The binder covered a patch of 2-methylisocitrate lyase built mainly of loops and neighbouring strands, where nonpolar side chains lay among acidic and basic ones. It was a minibinder of 69 residues with three helices, and each candidate was made from, and compared with, the best design so far, termed the incumbent. All structures and binding effects were model predictions, which experiments might not bear out.

The target sequence was: MLKQPGAIVLPGVYDALTAILAERAGFEVITHTGYGVAASLLGQPDVGLVCFKEMCDRVQSIARAVRIPVLADADTGYGNAINVYRTVKEYIRAGAAGLFIEDQVWPKRCGHLAGKQVISADEMVSKIRAAIDARDEEDPDFVVGARCDAIATHGFDEALRRAKLYSEAGADFIFIEAYEDVEQMKRAVEEIDKPLIVNLIEGGKTPILTAQQAEEIGFKLIAFPLTTLWATTKAVSEALRVLREEGSTEALMDKFVTWGEFNEIIGLPRIMEMEQRYKG

The starting binder was: SRPERIRKELKKLLKEFLKEKKENGDFDTFNEDLLELVNDFQDETGADDDLLVKFVTKAVVLRFIIEAN

Co-folded model of the target and the binder:
């Protein structure tokens, strides 16, 4: 890019280590996901079991581990508009660069689960306005996004109507979950006068696109929220199988980071420099 | 308060930096230049609250990324 940045690809992370790995891979922005946090913290599905405190603490851990901005998942805001007001201020203080809230009923269902419900558009607009007020009071630069989950419940035309209302309410970017085809994506880009994010989930309902294809449609933020979770689960499962079956990890050595590589990743050299500086 | 003065001063400096990058279209060294700007600011002001400095920088950068296209 010689004049302006194009669309930004952002991976989903769920803890400090995956955040560090994403930064080292060269990503300029990361997101964290309720799905990844529920799985990694609780071993449970993303159905409202993770509370505000747990999500906010995870945001803090992630944000403090890296220099790059975190676009944080704030679920529904963990209550009504008053809870959203508090959530925004706490996420700013935790170190997030932005957040998004969604119009699902709390407790929520992830986009792949049956039984998803959304609140009224008017209630969501009230939440967005509270988020903007909290943002303007605490840090006017903080980015506030609005996520619409209404395709599965009410169809695309209603989701599009909601997205326009959320844009008009002051959201900085719009996030429509679970597009069913590329036509819907193109219509959203054409009709919504704010930057759009698309969620590209391996094995999900939304058509599988490359980042380039999503950029060509007009998305400004292209999220791969579950790549790290999928990769971790597969790699760890295989390693544990080999250990269990063979009683040894020797067959896995070419698939492991070395001791030195890992300690470089988690900053041992910096700690050793600090120890030398403060040696009594 | 000193943290609020540091926050305001860094935000102003960062917004001027980003405006210049947008106008010139020179993004080849964006990350290096940004890091240098923040480090020089910390050295000059003695900003001890690393989190305050980082938070201000991160939100401004994310907003630039979202809005600068």
């Amino acid at each position: 890019m010689l004049k302006q940045p194009g669309a930004i690809v952002l991976p989903g992370v769920y803890d400090a280590l995956t955040a560090i790995l994403a930064e080292r891979a060269g990503f300029e922005v990361i997101t964290h996901t309720g799905y990844g946090v529920a799985a990694s913290l609780l071993g449970q599905p993303d159905v409202g079991l993770v509370c505000f405190k747990e999500m906010c603490d995870r945001v803090q851990s992630i944000a403090r581990a890296v220099r790059i901005p975190v676009l944080a998942d704030a679920d529904t805001g963990y209550g009504n508009a008053i809870n959203v007001y508090r959530t925004v201020k706490e996420y700013i203080r935790a170190g997030a660069a932005g957040l998004f809230i969604e119009d699902q009923v709390w407790p929520k269902r992830c986009g792949h689960l049956a039984g998803k419900q959304v609140i009224s558009a008017d209630e969501m607009v009230s939440k967005i306005r509270a988020a903007i007020d909290a943002r303007d009071e605490e840090d006017p630069d903080f980015v506030v996004g609005a996520r619409c989950d209404a395709i599965a419940t009410h169809g695309f035309d209603e989701a599009l109507r909601r997205a326009k209302l959320y844009s008009e309410a002051g959201a900085d970017f719009i996030f429509i979950e679970a597009y069913e085809d590329v036509e819907q994506m193109k219509r959203a880009v054409e009709e919504i006068d704010k930057p759009l994010i698309v969620n590209l989930i391996e094995g999900g309902k939304t058509p599988i696109l490359t980042a380039q294809q999503a950029e060509e449609i007009g998305f400004k933020l292209i999220a791969f929220p579950l790549t790290t979770l999928w990769a971790t689960t597969k790699a760890v499962s295989e390693a544990l199988r080999v250990l269990r079956e063979e009683g040894s990890t020797e067959a896995l050595m070419d698939k492991f980071v070395t001791w030195g590589e890992f300690n470089e990743i988690i900053g041992l050299p910096r700690i050793m420099e600090m120890e030398q500086r403060y040696k009594g | 308060s000193r943290p609020e003065r540091i926050r305001k001063e860094l935000k102003k400096l960062l917004k001027e930096f980003l405006k210049e990058k947008k106008e010139n279209g020179d993004f080849d060294t964006f990350n290096e230049d940004l890091l240098e700007l923040v480090n020089d600011f910390q050295d000059e002001t003695g900003a001890d609250d690393d989190l305050l400095v980082k938070f201000v920088t991160k939100a401004v950068v994310l907003r630039f990324i979202i809005e600068a296209n």

## Candidate 1: position 55

The substitution of F to N at position 55 was predicted to be advantageous, and it was carried forward. In the binder's third helix, F55 had rested against target A94 and G95, whereas N55 only grazed target I92, R93 and G95. Binder K11 also gained packing against target D141. This largely backbone surface may have offered little to a bulky aromatic ring, although the contacts did not clearly explain the gain.

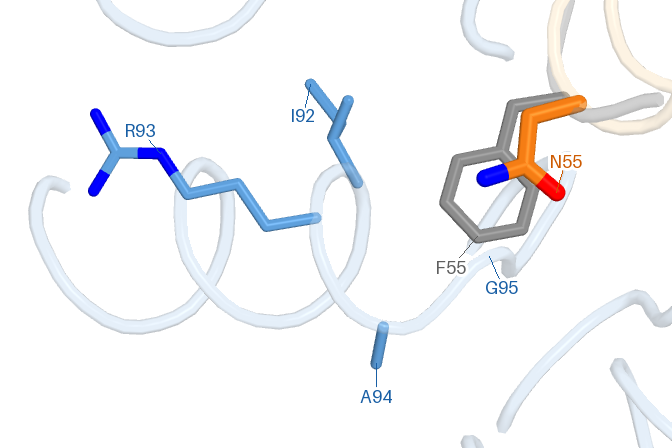
F to N at position 55, with the old side chain in gray, the new one in orange and target I92, R93, A94 and G95 in blue. In every panel, a dashed line is a polar contact in that particular model; the discussion ignores those that don't recur across predictions.

## Candidate 2: position 51

With L to W at position 51, the design was predicted to bind far worse, and the incumbent stood. L51, in the third helix, had lain against target R64. The variant could not be placed reliably on the target, so poor accommodation of the larger indole ring remained a conjecture.

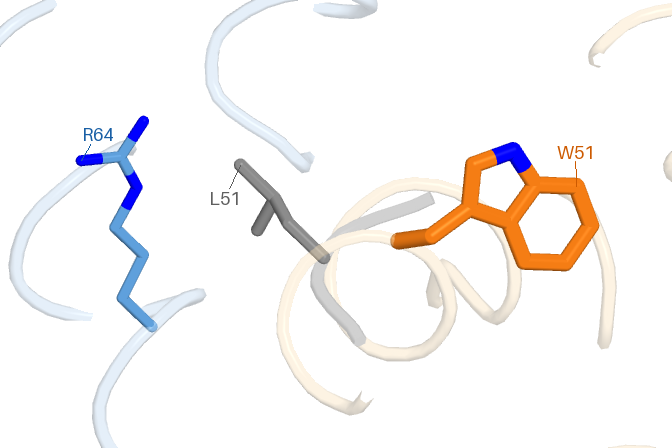
L to W at position 51 beside target R64, with the variant laid onto the earlier design's pose.

## Candidate 3: positions 15 and 58

When K to R at position 15 was combined with K to A at position 58, the modelled interface improved, and both were kept. In the first helix, R15 preserved the salt bridge to target D141. In the third, K58 had hydrogen-bonded to the backbone of target A63 and V66 and stretched along R67, I68 and P69, while A58 touched only P69.

Binder K54 took up a hydrogen bond to the target A63 backbone, and binder L62 gained contact with target L71, although binder K11 and A68 lost packing on target D141 and P5, respectively. The small alanine may have let the helix settle more comfortably, but the pairing left the credit unassigned.

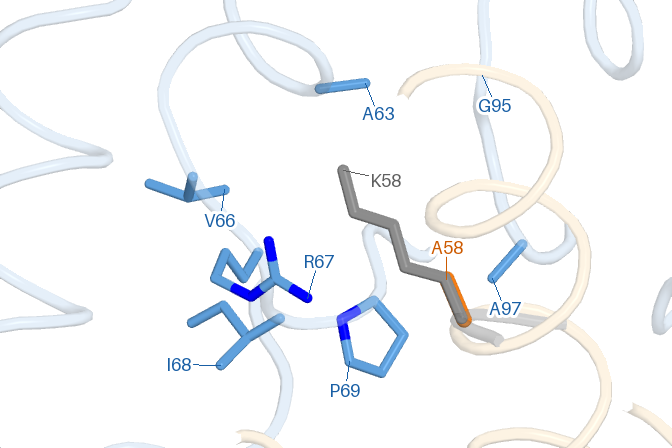
K to A at position 58, near target A63, V66, R67, I68 and P69.

## Candidate 4: position 35

Changing L to F at position 35 strengthened the modelled interaction and produced a new incumbent. Both side chains lay against target R67. Elsewhere in the binder's second helix, F30 and N31 came to rest on target E28 and N39 hydrogen-bonded to target R67, while binder F27 lost target K3. A flat aromatic ring suits an arginine side chain, and it may have seated the whole helix better.

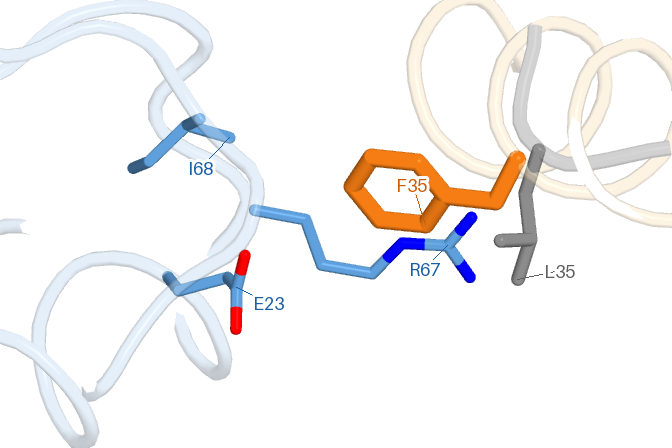
L to F at position 35, with target E23, R67 and I68.

## Candidate 5: positions 39 and 55

The pair of N to D at position 39 and N to H at position 55 was predicted to be tolerated, without enough difference to displace the incumbent. D39 turned the hydrogen bond with target R67 into a salt bridge, and H55 rested on target G95, which N55 had only brushed. Binder F27 exchanged target L2 for P5, and binder K54 lost its packing on target R64, so gains and losses may have balanced.

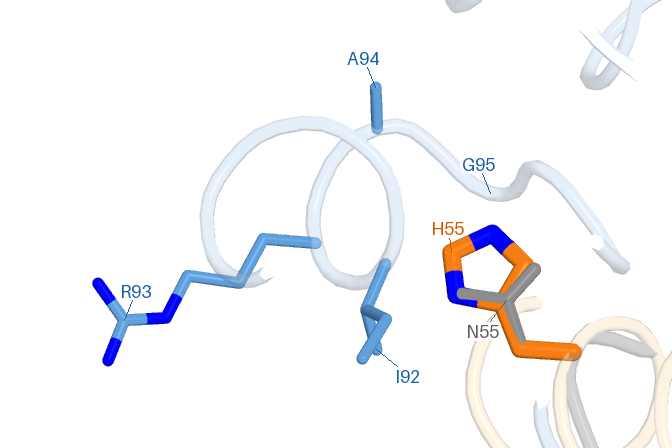
N to H at position 55, beside target I92, R93, A94 and G95.

## Candidate 6: position 28

Predicted binding was essentially unchanged by D to E at position 28, which was not adopted. Neither version of this binder loop residue held a persistent target contact in this comparison, and the added methylene left the charge the same.

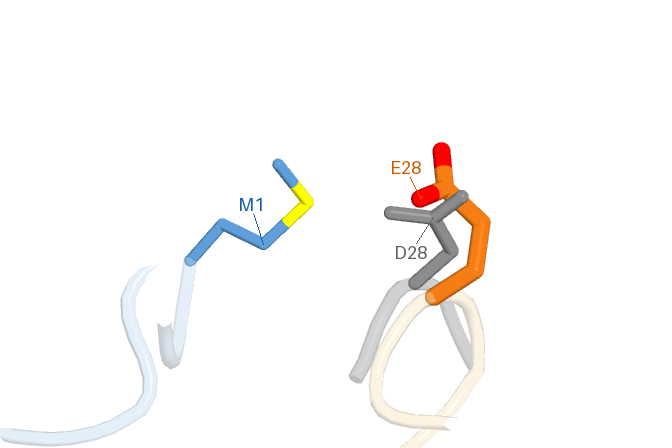
D to E at position 28, with target M1.

## Candidate 7: positions 30 and 60

A candidate bearing F to Y at position 30 and V to S at position 60 was inferior by the score and was set aside. Y30 kept the ring contact with target E28, while S60 replaced valine's packing on target D141 with a hydrogen bond. Binder K22 reached target P5, and binder F35 reached target E23 and I68. However, binder K11 lost its salt bridge to target D139, and binder N31 and I66 lost packing on target E28 and P195, respectively. These losses may have outweighed the gains, but neither substitution could be blamed alone.

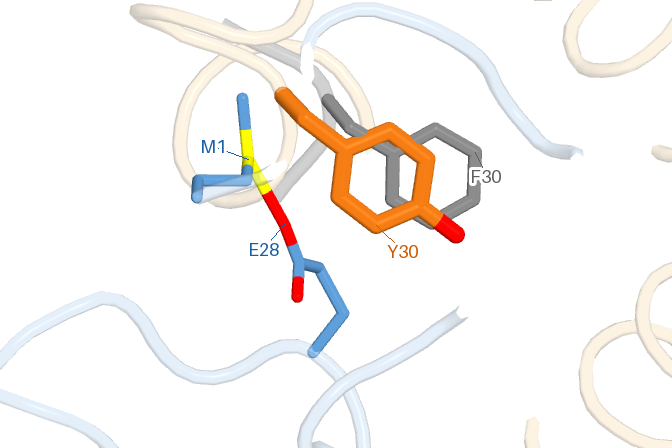
F to Y at position 30, with target M1 and E28.

## Candidate 8: position 39

On its own, N to D at position 39 was predicted to be neutral, and the incumbent remained. The hydrogen bond to target R67 again became a salt bridge. The added attraction may have been offset by the cost of drawing a charged group out of water.

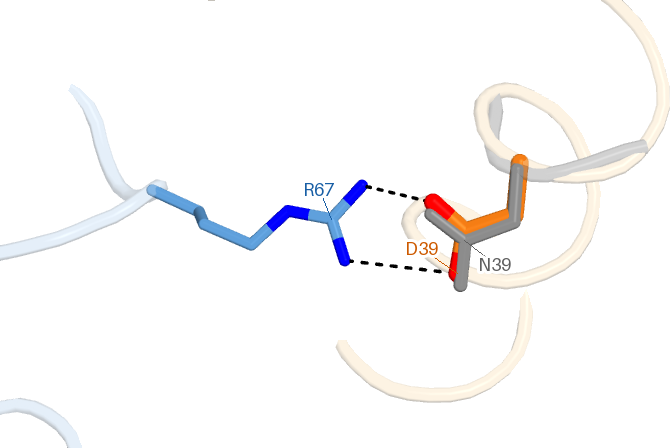
N to D at position 39, next to target R67.

## Candidate 9: positions 35 and 63

With F to L at position 35 and R to M at position 63, the modelled interface deteriorated sharply, and both were discarded. In the third helix, R63 had formed a salt bridge with target D172 and hydrogen bonds to the backbone of D141 and F142, despite the nearby positive charge of target R135. M63 packed against target D141, V143 and D172 but could supply none of those polar links.

L35 still touched target R67, yet the second-helix contacts that had arrived with F35 disappeared. Because this reversion undid an earlier gain, the decline could not be assigned to methionine alone.

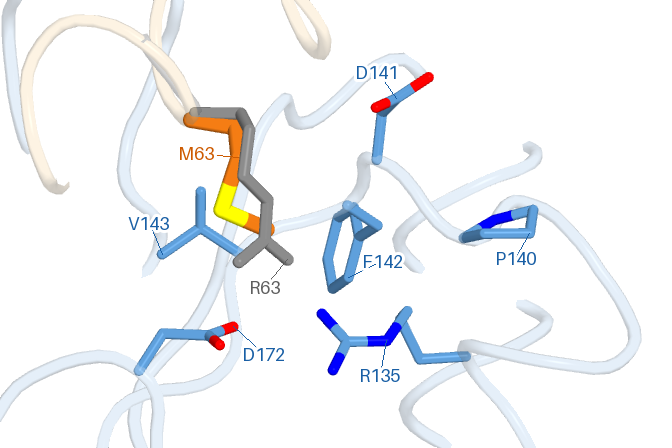
R to M at position 63, among target R135, D141, F142, V143 and D172.

## Candidate 10: position 62

The substitution of L to H at position 62 was predicted to be severely damaging and was rejected. L62 had projected from the third helix into a nonpolar patch of target V29, P69, L71, A97 and V143. H62 met the same residues and added a hydrogen bond to the A97 backbone, which probably did not repay the burial of a polar ring. Binder F27 and I65 gained contacts, while binder F30 lost target E28 and binder K54 lost target A63 and R64.

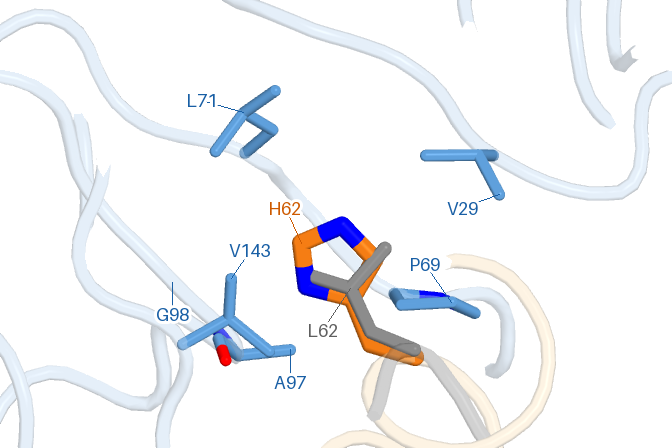
L to H at position 62, amid target V29, P69, L71, A97 and V143.

## Candidate 11: position 62

Changing L to R at position 62 made the modelled interaction much weaker, so leucine stayed. No dependable bound arrangement emerged. A long, charged side chain was presumably ill suited to the hydrophobic patch that leucine had occupied.

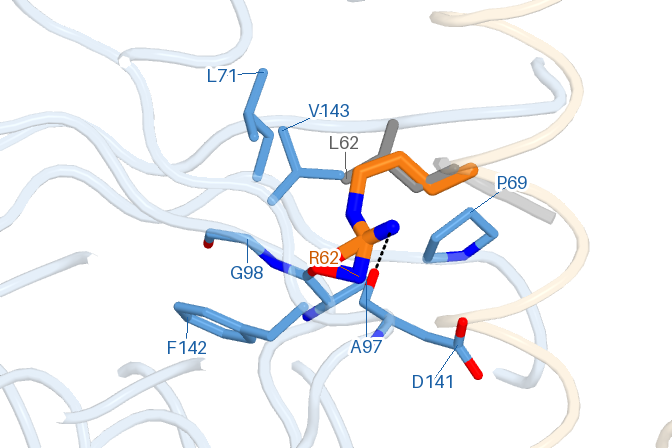
L to R at position 62, with target P69, L71, A97, D141 and V143.

## Candidate 12: position 69

At the binder's C terminus, N to Q at position 69 was predicted to be tolerated but brought no advantage and was not retained. N69 had skimmed target K3, and Q69 made similarly faint contact with target P5 and K220, consistent with a peripheral role for either amide.

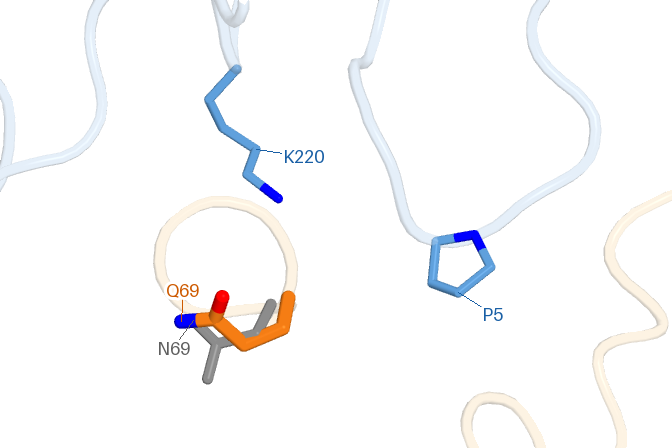
N to Q at position 69, near target P5 and K220.

## Candidate 13: positions 31 and 62

Combining N to I at position 31 with L to Y at position 62 gave a design predicted to bind far worse, and the incumbent held. I31 still lay against target E28 but lacked asparagine's hydrogen bond to the backbone of target F27. Y62 retained leucine's partners and extended to target G98. The backbone of binder I65 gained a hydrogen bond to target K220, while binder F27 and F30 lost target L2 and E28, respectively. Tyrosine's bulk and hydroxyl may have suited the patch poorly, in keeping with the other replacements of L62, though its effect was not isolated.

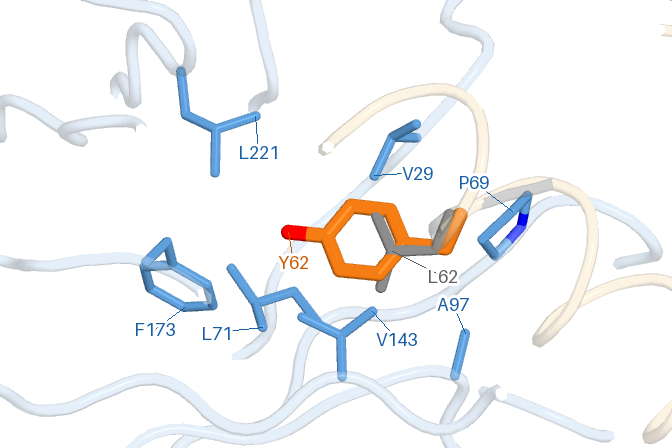
L to Y at position 62, among target V29, P69, L71, A97 and V143.

## Candidate 14: positions 22 and 58

Together, K to L at position 22 and A to M at position 58 weakened the modelled interaction, and neither was kept. L22, in the first helix, reached target P5, where lysine had made no lasting contact. M58 spread beyond alanine's partner, target P69, onto R67 and I68. The backbone of binder I65 hydrogen-bonded to target K220, but binder K54 lost its packing on target R64. Wider contact at the substituted sites thus did not make a better design.

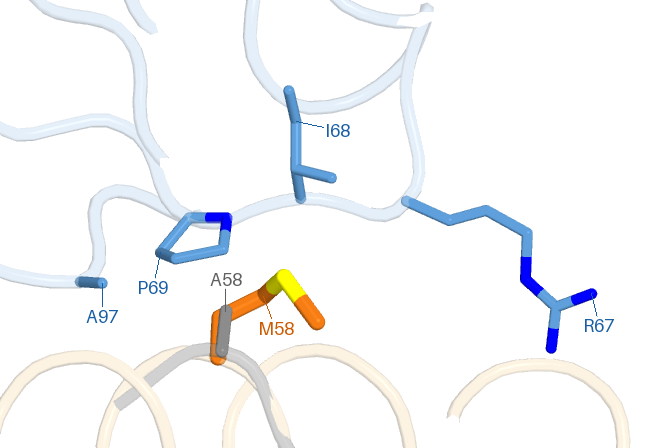
A to M at position 58, with target R67, I68, P69 and A97.

## Candidate 15: position 30

The candidate with F to Q at position 30 was inferior by the score and was dropped. Q30 kept the contact with target E28, added G26 and hydrogen-bonded to the backbone of target E23 and F27. Its binder neighbour N31, however, lost both its hydrogen bond to target F27 and its packing on E28, and binder F27 lost target L2. Glutamine appeared to compete with N31 for the same stretch of backbone.

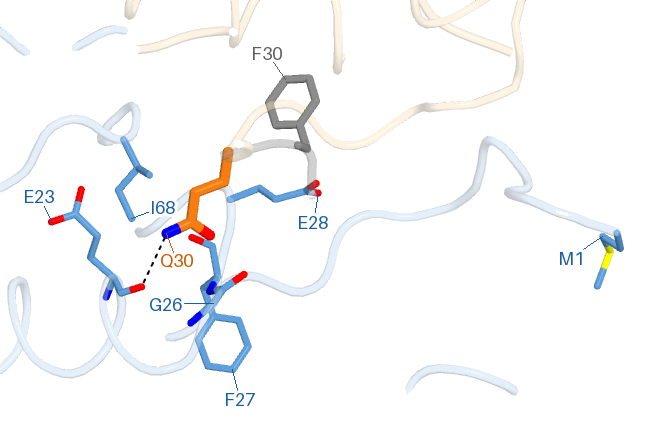
F to Q at position 30, near target E23, G26, F27 and E28.

## Candidate 16: position 58

Made alone, A to M at position 58 was predicted to be damaging, and alanine was retained. M58 again covered target R67, I68 and P69. Binder F27 and I65 gained target K3 and V29, respectively, but binder F30 lost target E28 and binder K54 again lost target R64. Together with the earlier improvement when lysine was removed, this suggested that a long side chain here hindered the seating of the helix.

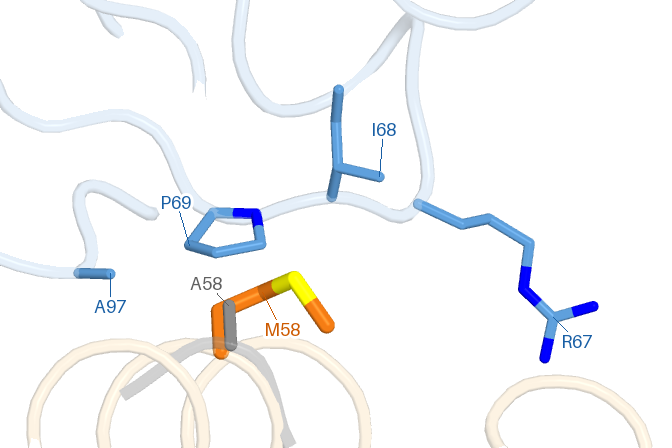
A to M at position 58, beside target R67, I68, P69 and A97.

## Candidate 17: positions 39 and 59

Combining N to D at position 39 with A to I at position 59 gave a design predicted to bind better, and both were carried forward. D39 formed its salt bridge with target R67. In the third helix, A59 had touched only target D141, whereas I59 also reached A97, D139 and F142. Binder R7 gained a salt bridge to target D139, although binder K54 lost target A63 and R64, and binder V60 lost target D141. Since D39 alone had been neutral, the gain probably came from isoleucine filling space that alanine left open, though cooperation between the two was not excluded.

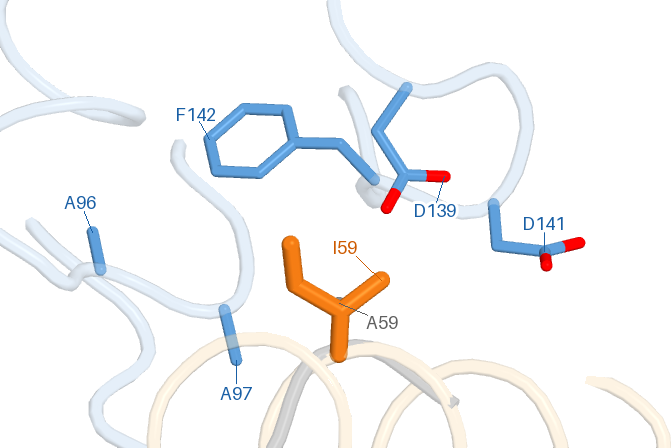
A to I at position 59, among target A96, A97, D139, D141 and F142.

## The resulting design

Candidate 17 was the best design overall and was predicted to bind far better than the starting binder, from which it differed by R15, F35, D39, N55, A58 and I59. Its interface was modelled with confidence.

Its sequence was: SRPERIRKELKKLLREFLKEKKENGDFDTFNEDLFELVDDFQDETGADDDLLVKNVTAIVVLRFIIEAN

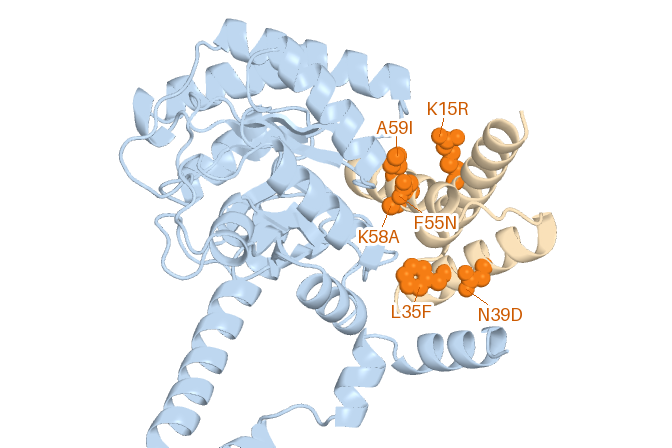
The whole final complex, with the target in pale blue, the binder in pale orange and side chains that differ from the start as orange spheres.

The predictions favoured a third helix with leucine at position 62 on the target's nonpolar patch, a small residue at 58 against target P69, and a larger, branched hydrophobic residue at 59. They also supported keeping arginine at 63 for target D172 and the nearby loop backbone, leucine at 51, and asparagine or histidine rather than phenylalanine at 55. On the flanks, basic binder residues at 7, 11 and 15 paired with the acidic loop bearing target D139 and D141, binder F35 lay on target R67, and binder F30 and N31 engaged the loop around target E28.

Conservative substitutions at 28, 39 and 69 made little computed difference. The choices to avoid, by these predictions, were polar, charged or bulky aromatic residues at 62, tryptophan at 51, long side chains at 58, and new hydrogen bonds that came at the expense of existing contacts, as with glutamine at 30.